Interviewer: The binder covers a stretch of a TonB-dependent receptor from *Flavobacterium* where greasy strands meet loops carrying charged and aromatic residues. The structures and the verdicts on binding here are all computed, with no measurements behind them. The chain shown may be one domain of the receptor.
Target sequence: MKVNINPFLNYVEDYMFLKPIGFETTIRGAFPVLEYEQTNALLTGIDFNSEWNITKNWQHRLIVAYVNGKDKTNGGALIDMPPLNINNRIQFSKKEWRHLTLELQNEIVLRQTHFPNNNFETNILVNGNFSPVLVDISTPPPAYNLLHFSSDFQFKTSKNSEATLGFSVFNLLDTKYRDYLNRQRYFVNEMGRNFQIQLKINY
Starting binder, 73 residues: GLKVKKIEESPQYPQDPDSKIFLVTSEKGRKYIYDLWNGEVEPSAVPPETAEDFDREENSKIVLKALKKKGLA

Predicted complex (target, then binder):
């Protein structure tokens, strides 16, 4: 079993970020209005990974990533910090079956709870009257849990060349989710179930 | 807790076909905007005077229950 633990601390002067300051409505819908700002930032966290060869044919990998961002000039949390994320991978491999590899990956992302308050006031029109509202553009999306599957195997293309043919299914369960780090998170879900075929040739 | 008087589906065009937007009116006449998404509800806009004391978790449970009672969730 191999384990790697990497704590870190980064102090960044003039850290640049995009701050949401409101929404603009068009015929196609509402769009966030973003403004570049800079601040002095302290980023602290830890990266953890482990690799466990359970048997000659089975391997488990765990990756955990955590970062906390603090605004040292203005105080409080930084926007768009990655939420705590956990990746589990279980892999089966059998050399005798043309180096067949099967892998199931579990991707867990928690809801970010350390974020700045960028909510803004506006008016909505209800039955001919304006009503003031505070619009929540700050609260990050809910946690999500995705499954990904992949498989590959090798075959010869000539005496001295080999090919690897792979097949992958991302978001196997067609989970509806939004990514906090995506600038479009206010309006659209991330990609649903999708398929990929890969061919790699070594010669 | 939030005391729901009326729920209306918003006529505004949603950009995500898997989500619905509701205008929720409280017994005191206050207006809230809630998003129903993936079987859960979250407030997207609240009256400014309520923001400091607004319990997101409790009020979301109340709104979801009201939507289910009306067959809208």
């Amino acid at each position: 079993m191999k384990v790697n633990i990497n704590p870190f601390l980064n102090y960044v002067e003039d850290y640049m970020f995009l701050k949401p300051i409101g929404f603009e409505t068009t015929i196609r819908g509402a769009f966030p209005v973003l403004e570049y700002e800079q601040t002095n930032a302290l980023l602290t966290g830890i990266d953890f990974n482990s690799e466990w060869n359970i048997t000659k044919n089975w391997q488990h990998r765990l990756i955990v990533a955590y970062v906390n961002g603090k605004d040292k000039t203005n105080g409080g949390a930084l926007i768009d910090m990655p939420p705590l994320n956990i990746n589990n991978r279980i892999q089966f491999s059998k050399k005798e079956w043309r180096h067949l590899t099967l892998e199931l990956q579990n991707e867990i992302v928690l809801r970010q709870t350390h974020f700045p308050n960028n909510n803004f006031e506006t008016n909505i029109l209800v039955n001919g009257n304006f009503s003031p509202v505070l619009v929540d553009i700050s609260t990050p999306p809910p946690a999500y849990n995705l499954l990904h599957f992949s498989s590959d195997f090798q075959f010869k293309t000539s005496k001295n060349s080999e090919a690897t043919l792979g097949f992958s299914v991302f978001n196997l369960l067609d989970t509806k989710y939004r990514d906090y780090l995506n600038r479009q998170r206010y309006f659209v879900n991330e990609m649903g179930r999708n398929f990929q075929i890969q061919l790699k040739i070594n010669y | 807790g939030l005391k729901v008087k009326k729920i209306e589906e918003s006529p505004q065009y949603p950009q995500d076909p898997d989500s619905k937007i509701f205008l929720v009116t409280s017994e005191k006449g206050r207006k809230y905007i809630y998003d129903l998404w993936n079987g859960e509800v979250e407030p997207s806009a609240v009256p400014p005077e309520t923001a400091e004391d607004f319990d997101r978790e409790e009020n979301s449970k109340i709104v979801l229950k009201a939507l289910k009672k009306k067959g809208l969730a």
What holds the starting design in place?

Designer: In the model, three zones. In the binder's first loop, Q15 lies against the target's F187, D16 pairs with R178 and N189, and D18 forms a salt bridge with K176. In the middle, W37 on strand 3 covers P142, Y177, R178 and N189. Along strand 4, E42 forms a salt bridge with R111, A45 sits on V133 and V135, and the backbones of S44 and V46 bond to D136 and L134. P48 follows in a loop against E121, P132 and V133, and R56 on the helix pairs with D136.

Interviewer: The first variant is Q15→E + E40→D. One replacement is in the first loop, the other on strand 4. How does it fare?

Designer: It scores far below the current lead, which stays as it was. Q15 touches F187, while E40 has no lasting contact with the target. The variant's own pose is too uncertain to read. Glutamate brings a charge to an aromatic neighbor, a possible cost, but the pair can't be separated.

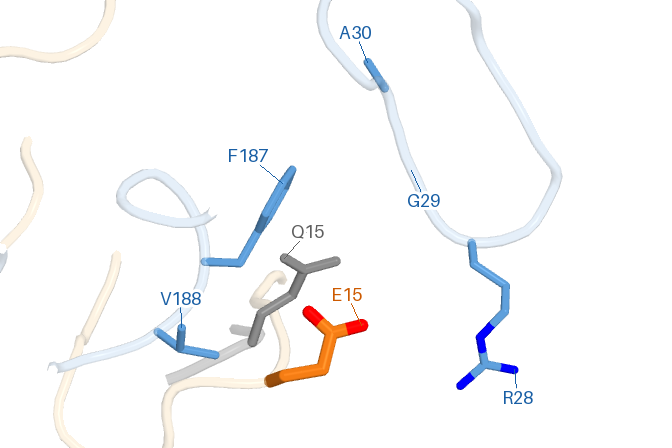
Close-up of Q15→E, old side chain gray and new one orange, near the target's G29, A30 and F187 in blue. Here and below, any dashes link polar atoms that lie close in one sampled model; the text follows the consensus of the predictions, so the two can differ.

Interviewer: Next, D16→Y + V46→A, with the starting design still the lead.

Designer: This variant is predicted to weaken binding by a wide margin, so neither replacement is kept. D16 holds R178 through opposite charges and also bonds to N189; V46 contributes a backbone bond to L134. No trustworthy new contacts emerge. Tyrosine has no charge to offer R178, which probably hurts, though the part played by V46→A is unknown.

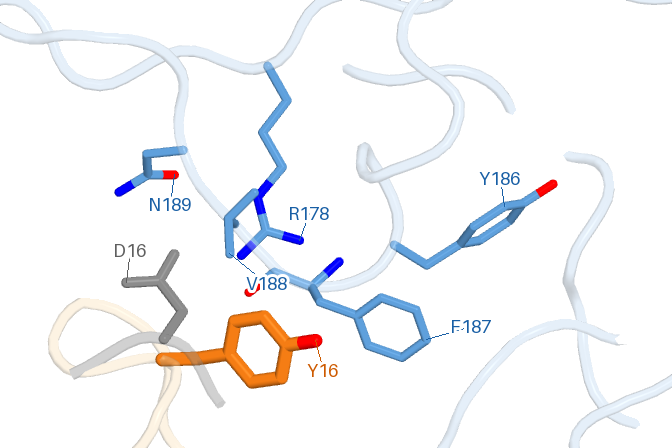
Close-up of D16→Y, laid onto the earlier design's pose, near the target's R178, F187 and N189.

Interviewer: What about S44→L + P48→F, at strand 4 and the loop just after it?

Designer: Predicted affinity falls sharply, and the lead is unchanged. S44 bonds to D136 through its backbone, and P48 rests on E121, P132 and V133. The model can't place the variant reliably. Phenylalanine is much larger than proline and may crowd that spot, but S44→L could share the blame.

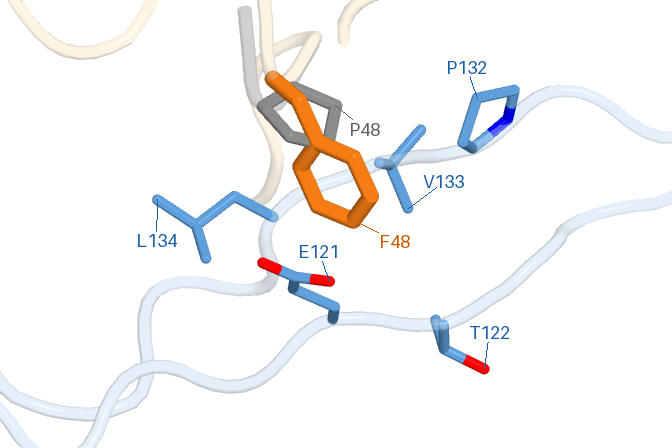
Close-up of P48→F near the target's E121, P132 and V133.

Interviewer: Now K31→E + E42→T, on neighboring strands of the binder.

Designer: It is expected to be a much weaker binder, and the lead stands. K31 lies along the target's V126, and E42 forms a salt bridge with R111. Threonine is neutral, so that charge pairing would be gone, a likely loss. The variant's pose is too unsure to show what K31→E does.

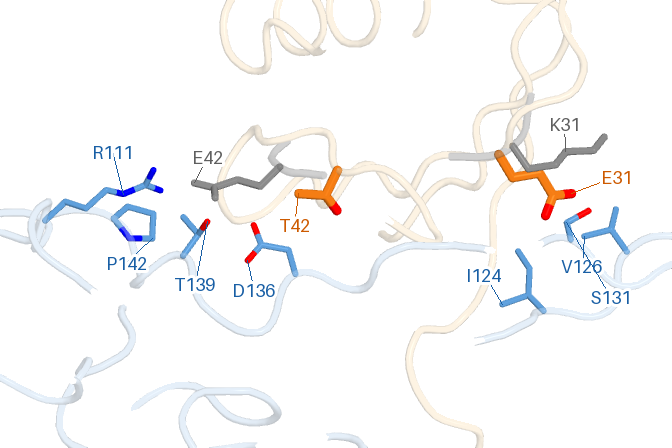
Close-up of K31→E and E42→T, laid onto the earlier design's pose, near the target's V126 and R111.

Interviewer: D16 comes up again in D16→W + R56→H. R56 is on the helix.

Designer: The variant is much less likely to bind, by the model, and is dropped. In the lead, D16 pairs with R178, and R56 pairs with D136 while also lying against T139. Tryptophan carries no charge and histidine is at best weakly positive, so both salt bridges are probably compromised. No dependable pose confirms it.

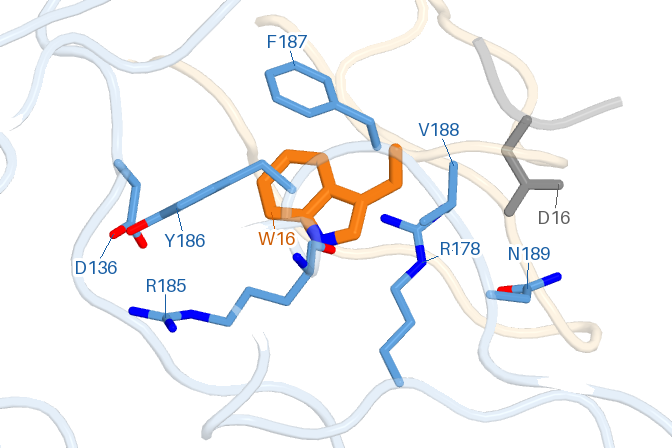
Close-up of D16→W, laid onto the earlier design's pose, near the target's R178, F187 and N189.

Interviewer: And a small side chain at the same place: D16→S + A45→D?

Designer: Again, a score far below the lead, which carries on unaltered. Serine is polar but neutral, so it can't replace D16's charge pairing with R178. A45 sits on V133 and V135, where aspartate would put a charge against greasy side chains. Either could plausibly hurt, and the uncertain pose doesn't say which matters more.

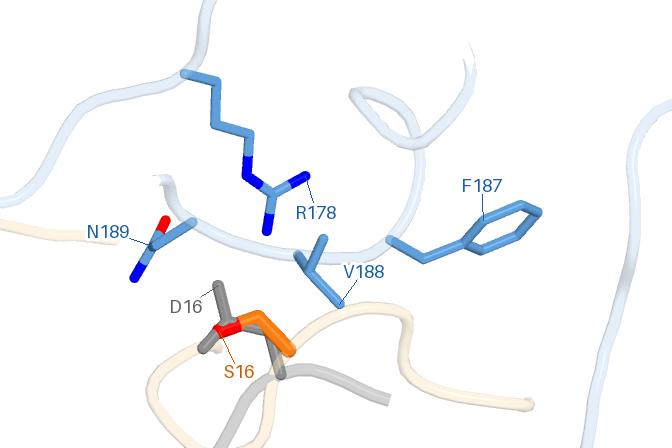
Close-up of D16→S, laid onto the earlier design's pose, near the target's R178, F187 and N189.

Interviewer: Then two adjacent prolines, at the end of strand 4 and the start of the loop: P47→F + P48→M.

Designer: Binding is predicted to weaken greatly, and both prolines stay. P47 only grazes P132, whereas P48 has the fuller contact with E121, P132 and V133. Both newcomers are greasy but bulkier, so size is a reasonable suspect. The model gives no firm arrangement to test that against.

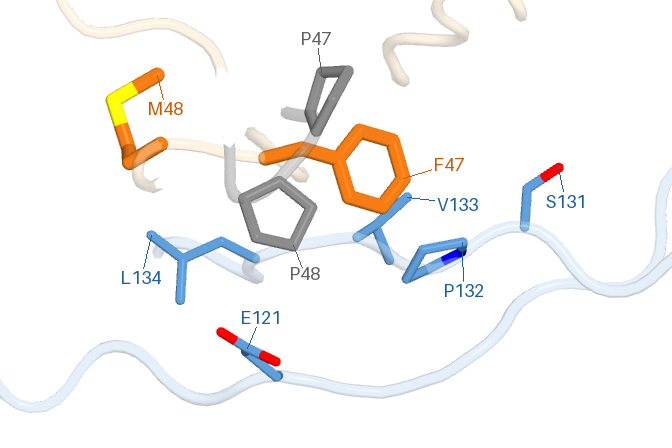
Close-up of P47→F and P48→M, laid onto the earlier design's pose, near the target's E121, P132 and V133.

Interviewer: What if position 48 is charged, as in P48→K + K70→L? K70 is far along the helix.

Designer: The variant scores below the lead, a plain drop rather than a drastic one, and isn't adopted. Lysine might suit E121, but its charge gains nothing from P132 or V133, which may explain the loss. K70 has no steady contact in the lead, so the interface says nothing about K70→L, and the new pose is unreliable.

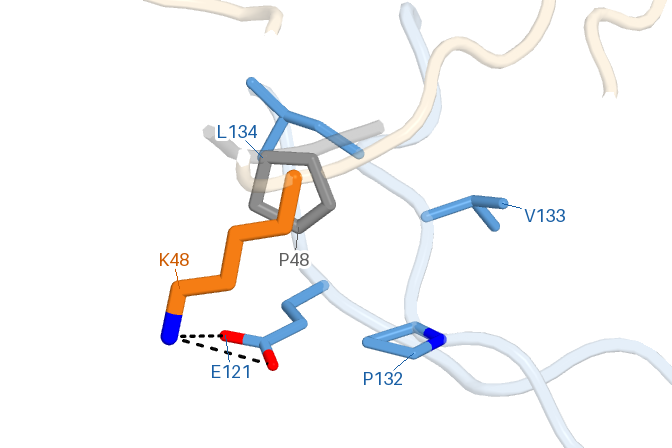
Close-up of P48→K near the target's E121, P132 and V133.

Interviewer: Two arginines on strand 4 come next: E42→R + A45→R.

Designer: Predicted affinity drops steeply, so the lead keeps E42 and A45. Arginine at 42 would face the target's R111 with like charge where there was a salt bridge, a probable penalty. Arginine at 45 also brings charge to V133 and V135. The two effects can't be told apart here.

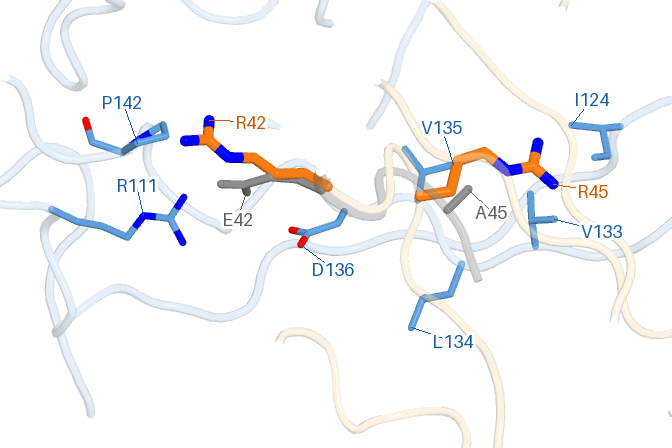
Close-up of E42→R and A45→R, laid onto the earlier design's pose, near the target's R111, V133 and V135.

Interviewer: E42→R returns with a different partner in E40→D + E42→R.

Designer: It is expected to bind far more weakly than the lead, which remains in place. The clash of like charges with R111 is again the likeliest reason. E40 touches nothing steadily, and aspartate keeps its negative charge, so the contacts offer no account of E40→D. The pose itself is doubtful.

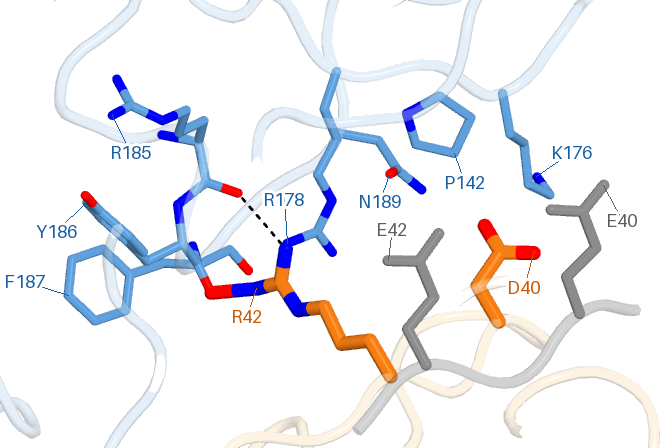
Close-up of E40→D and E42→R, with the target's P142, K176, R178 and N189 drawn.

Interviewer: How about W37→N + E42→L, which touches the broad tryptophan on strand 3?

Designer: By the model, this variant is much less likely to bind, and W37 and E42 stay. W37 spans P142, Y177 and R178 and bonds to N189. Asparagine is far smaller and not aromatic, so most of that cover is presumably lost. Leucine also can't pair with R111, and no clear pose shows how the two losses compare.

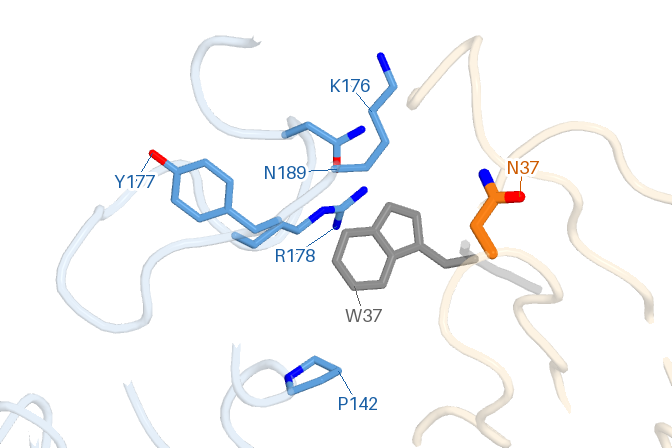
Close-up of W37→N, laid onto the earlier design's pose, near the target's P142, Y177, R178 and N189.

Interviewer: Back to the first loop with Q15→N + E40→Y.

Designer: The score is far lower, and the lead is untouched. Asparagine keeps Q15's polarity but is shorter, so it may reach F187 less well. E40→Y starts from a residue without lasting contacts, and its effect is unexplained. The variant's placement can't be trusted.

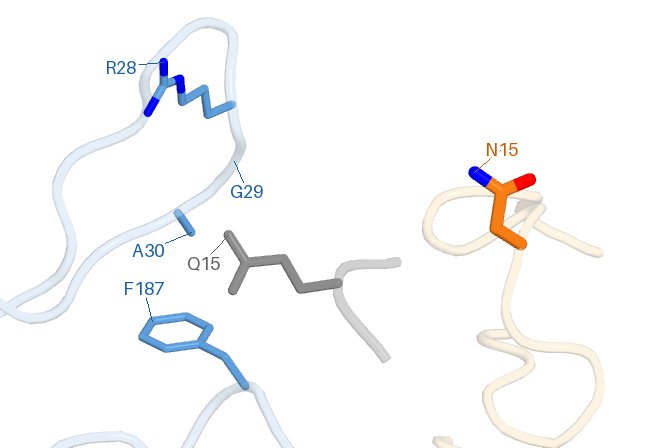
Close-up of Q15→N, laid onto the earlier design's pose, near the target's G29, A30 and F187.

Interviewer: Next is D35→N + P48→V, on strand 3 and in the loop after strand 4.

Designer: This one is predicted to strengthen binding by a wide margin, and both replacements enter the current lead. V48 still meets E121, P132 and V133, and its backbone now bonds to P132. Valine is small and greasy, which seems to suit the site. Nearby, D16 gives up N189 and touches F187, while D18 picks up N189. Residue 35 has no steady contact before or after, so its share is unexplained.

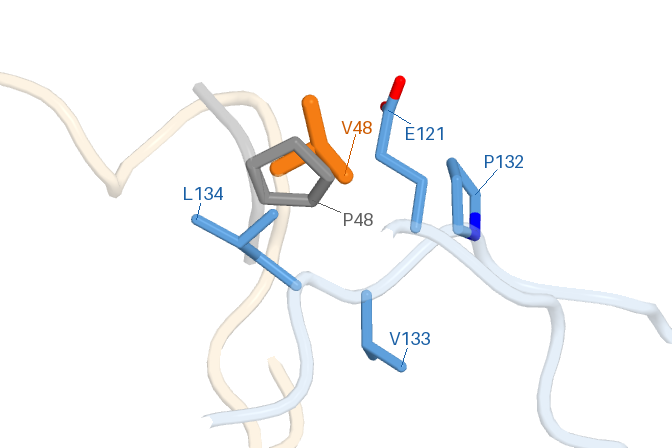
Close-up of P48→V near the target's E121, P132, V133 and L134.

Interviewer: On top of that lead comes K31→A + S44→R.

Designer: It scores clearly above the lead and replaces it. A31 still lies against V126, and R44 keeps the backbone bond to D136. R56 is also no longer uncomfortably close to the target's R111, a like charge. Arginine's positive charge near D136 may help, but the two replacements aren't separated.

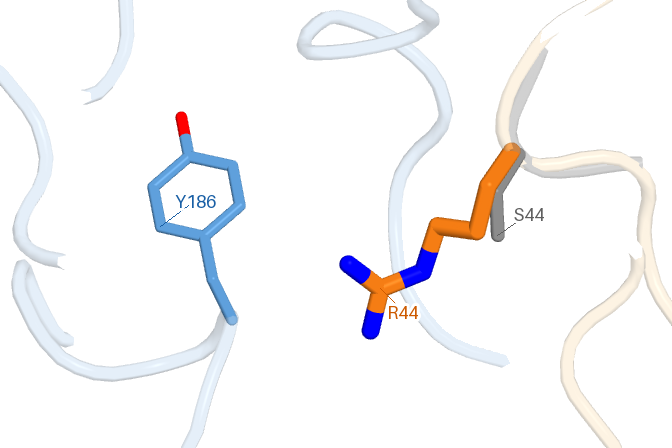
Close-up of S44→R, with the target's Y186 drawn.

Interviewer: And S19→T + S26→D, in the first loop and on strand 2?

Designer: Predicted affinity rises plainly, so both join the lead. The contacts don't explain why: residue 19 only brushes R178 before and after, and residue 26 has no steady contact either way.

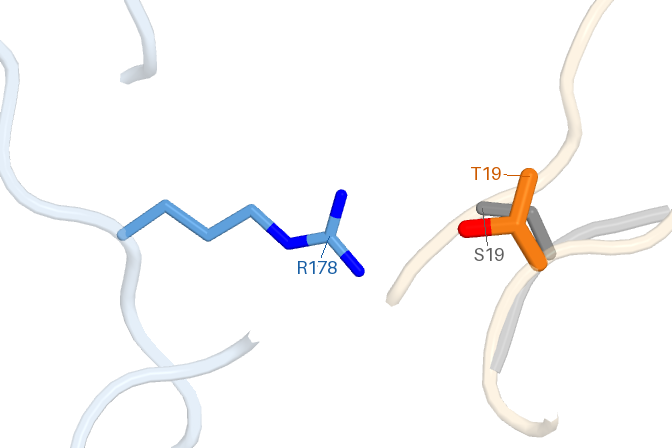
Close-up of S19→T near the target's R178.

Interviewer: Which design comes out best overall?

Designer: The one carrying D35→N, P48→V, K31→A, S44→R, S19→T and S26→D. It is predicted to bind far more strongly than the starting design, with a confident modelled interface.
Final binder: GLKVKKIEESPQYPQDPDTKIFLVTDEKGRAYIYNLWNGEVEPRAVPVETAEDFDREENSKIVLKALKKKGLA

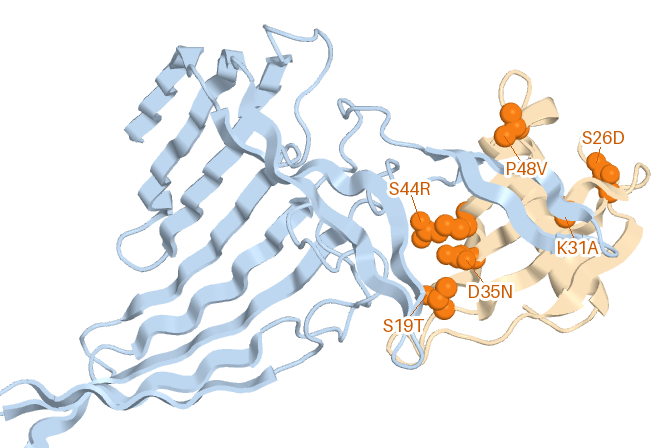
The whole final complex, target pale blue and binder pale orange, with side chains that differ from the start as orange spheres.

Interviewer: So what does this target want from a binder?

Designer: The predictions favor matching each zone's chemistry. Every replacement came with a partner, so these are leanings, not proofs.

In the first loop, they favor a negative charge at 16 for R178; Y, W and S all fare badly there. D18 reaches K176 and N189 but is never varied. Q15 looks best left alone, since both E and N come with large losses. At 37, a broad aromatic suits P142, Y177 and R178.

On strand 4, position 42 wants a negative charge for R111: T, L and R all accompany sharp drops. Position 45 wants something small and uncharged against V133 and V135. Arginine is welcome at 44 near D136, where leucine appears in a losing pair. At 48, small, greasy valine is favored over F, M or K. At 31, alanine sits in a winning pair and glutamate in a losing one, so a negative charge beside V126 looks unwise. On the helix, R56 is worth keeping opposite D136.

The things to avoid, then, are charge against the valines, bulk at 48, and positive charge facing R111.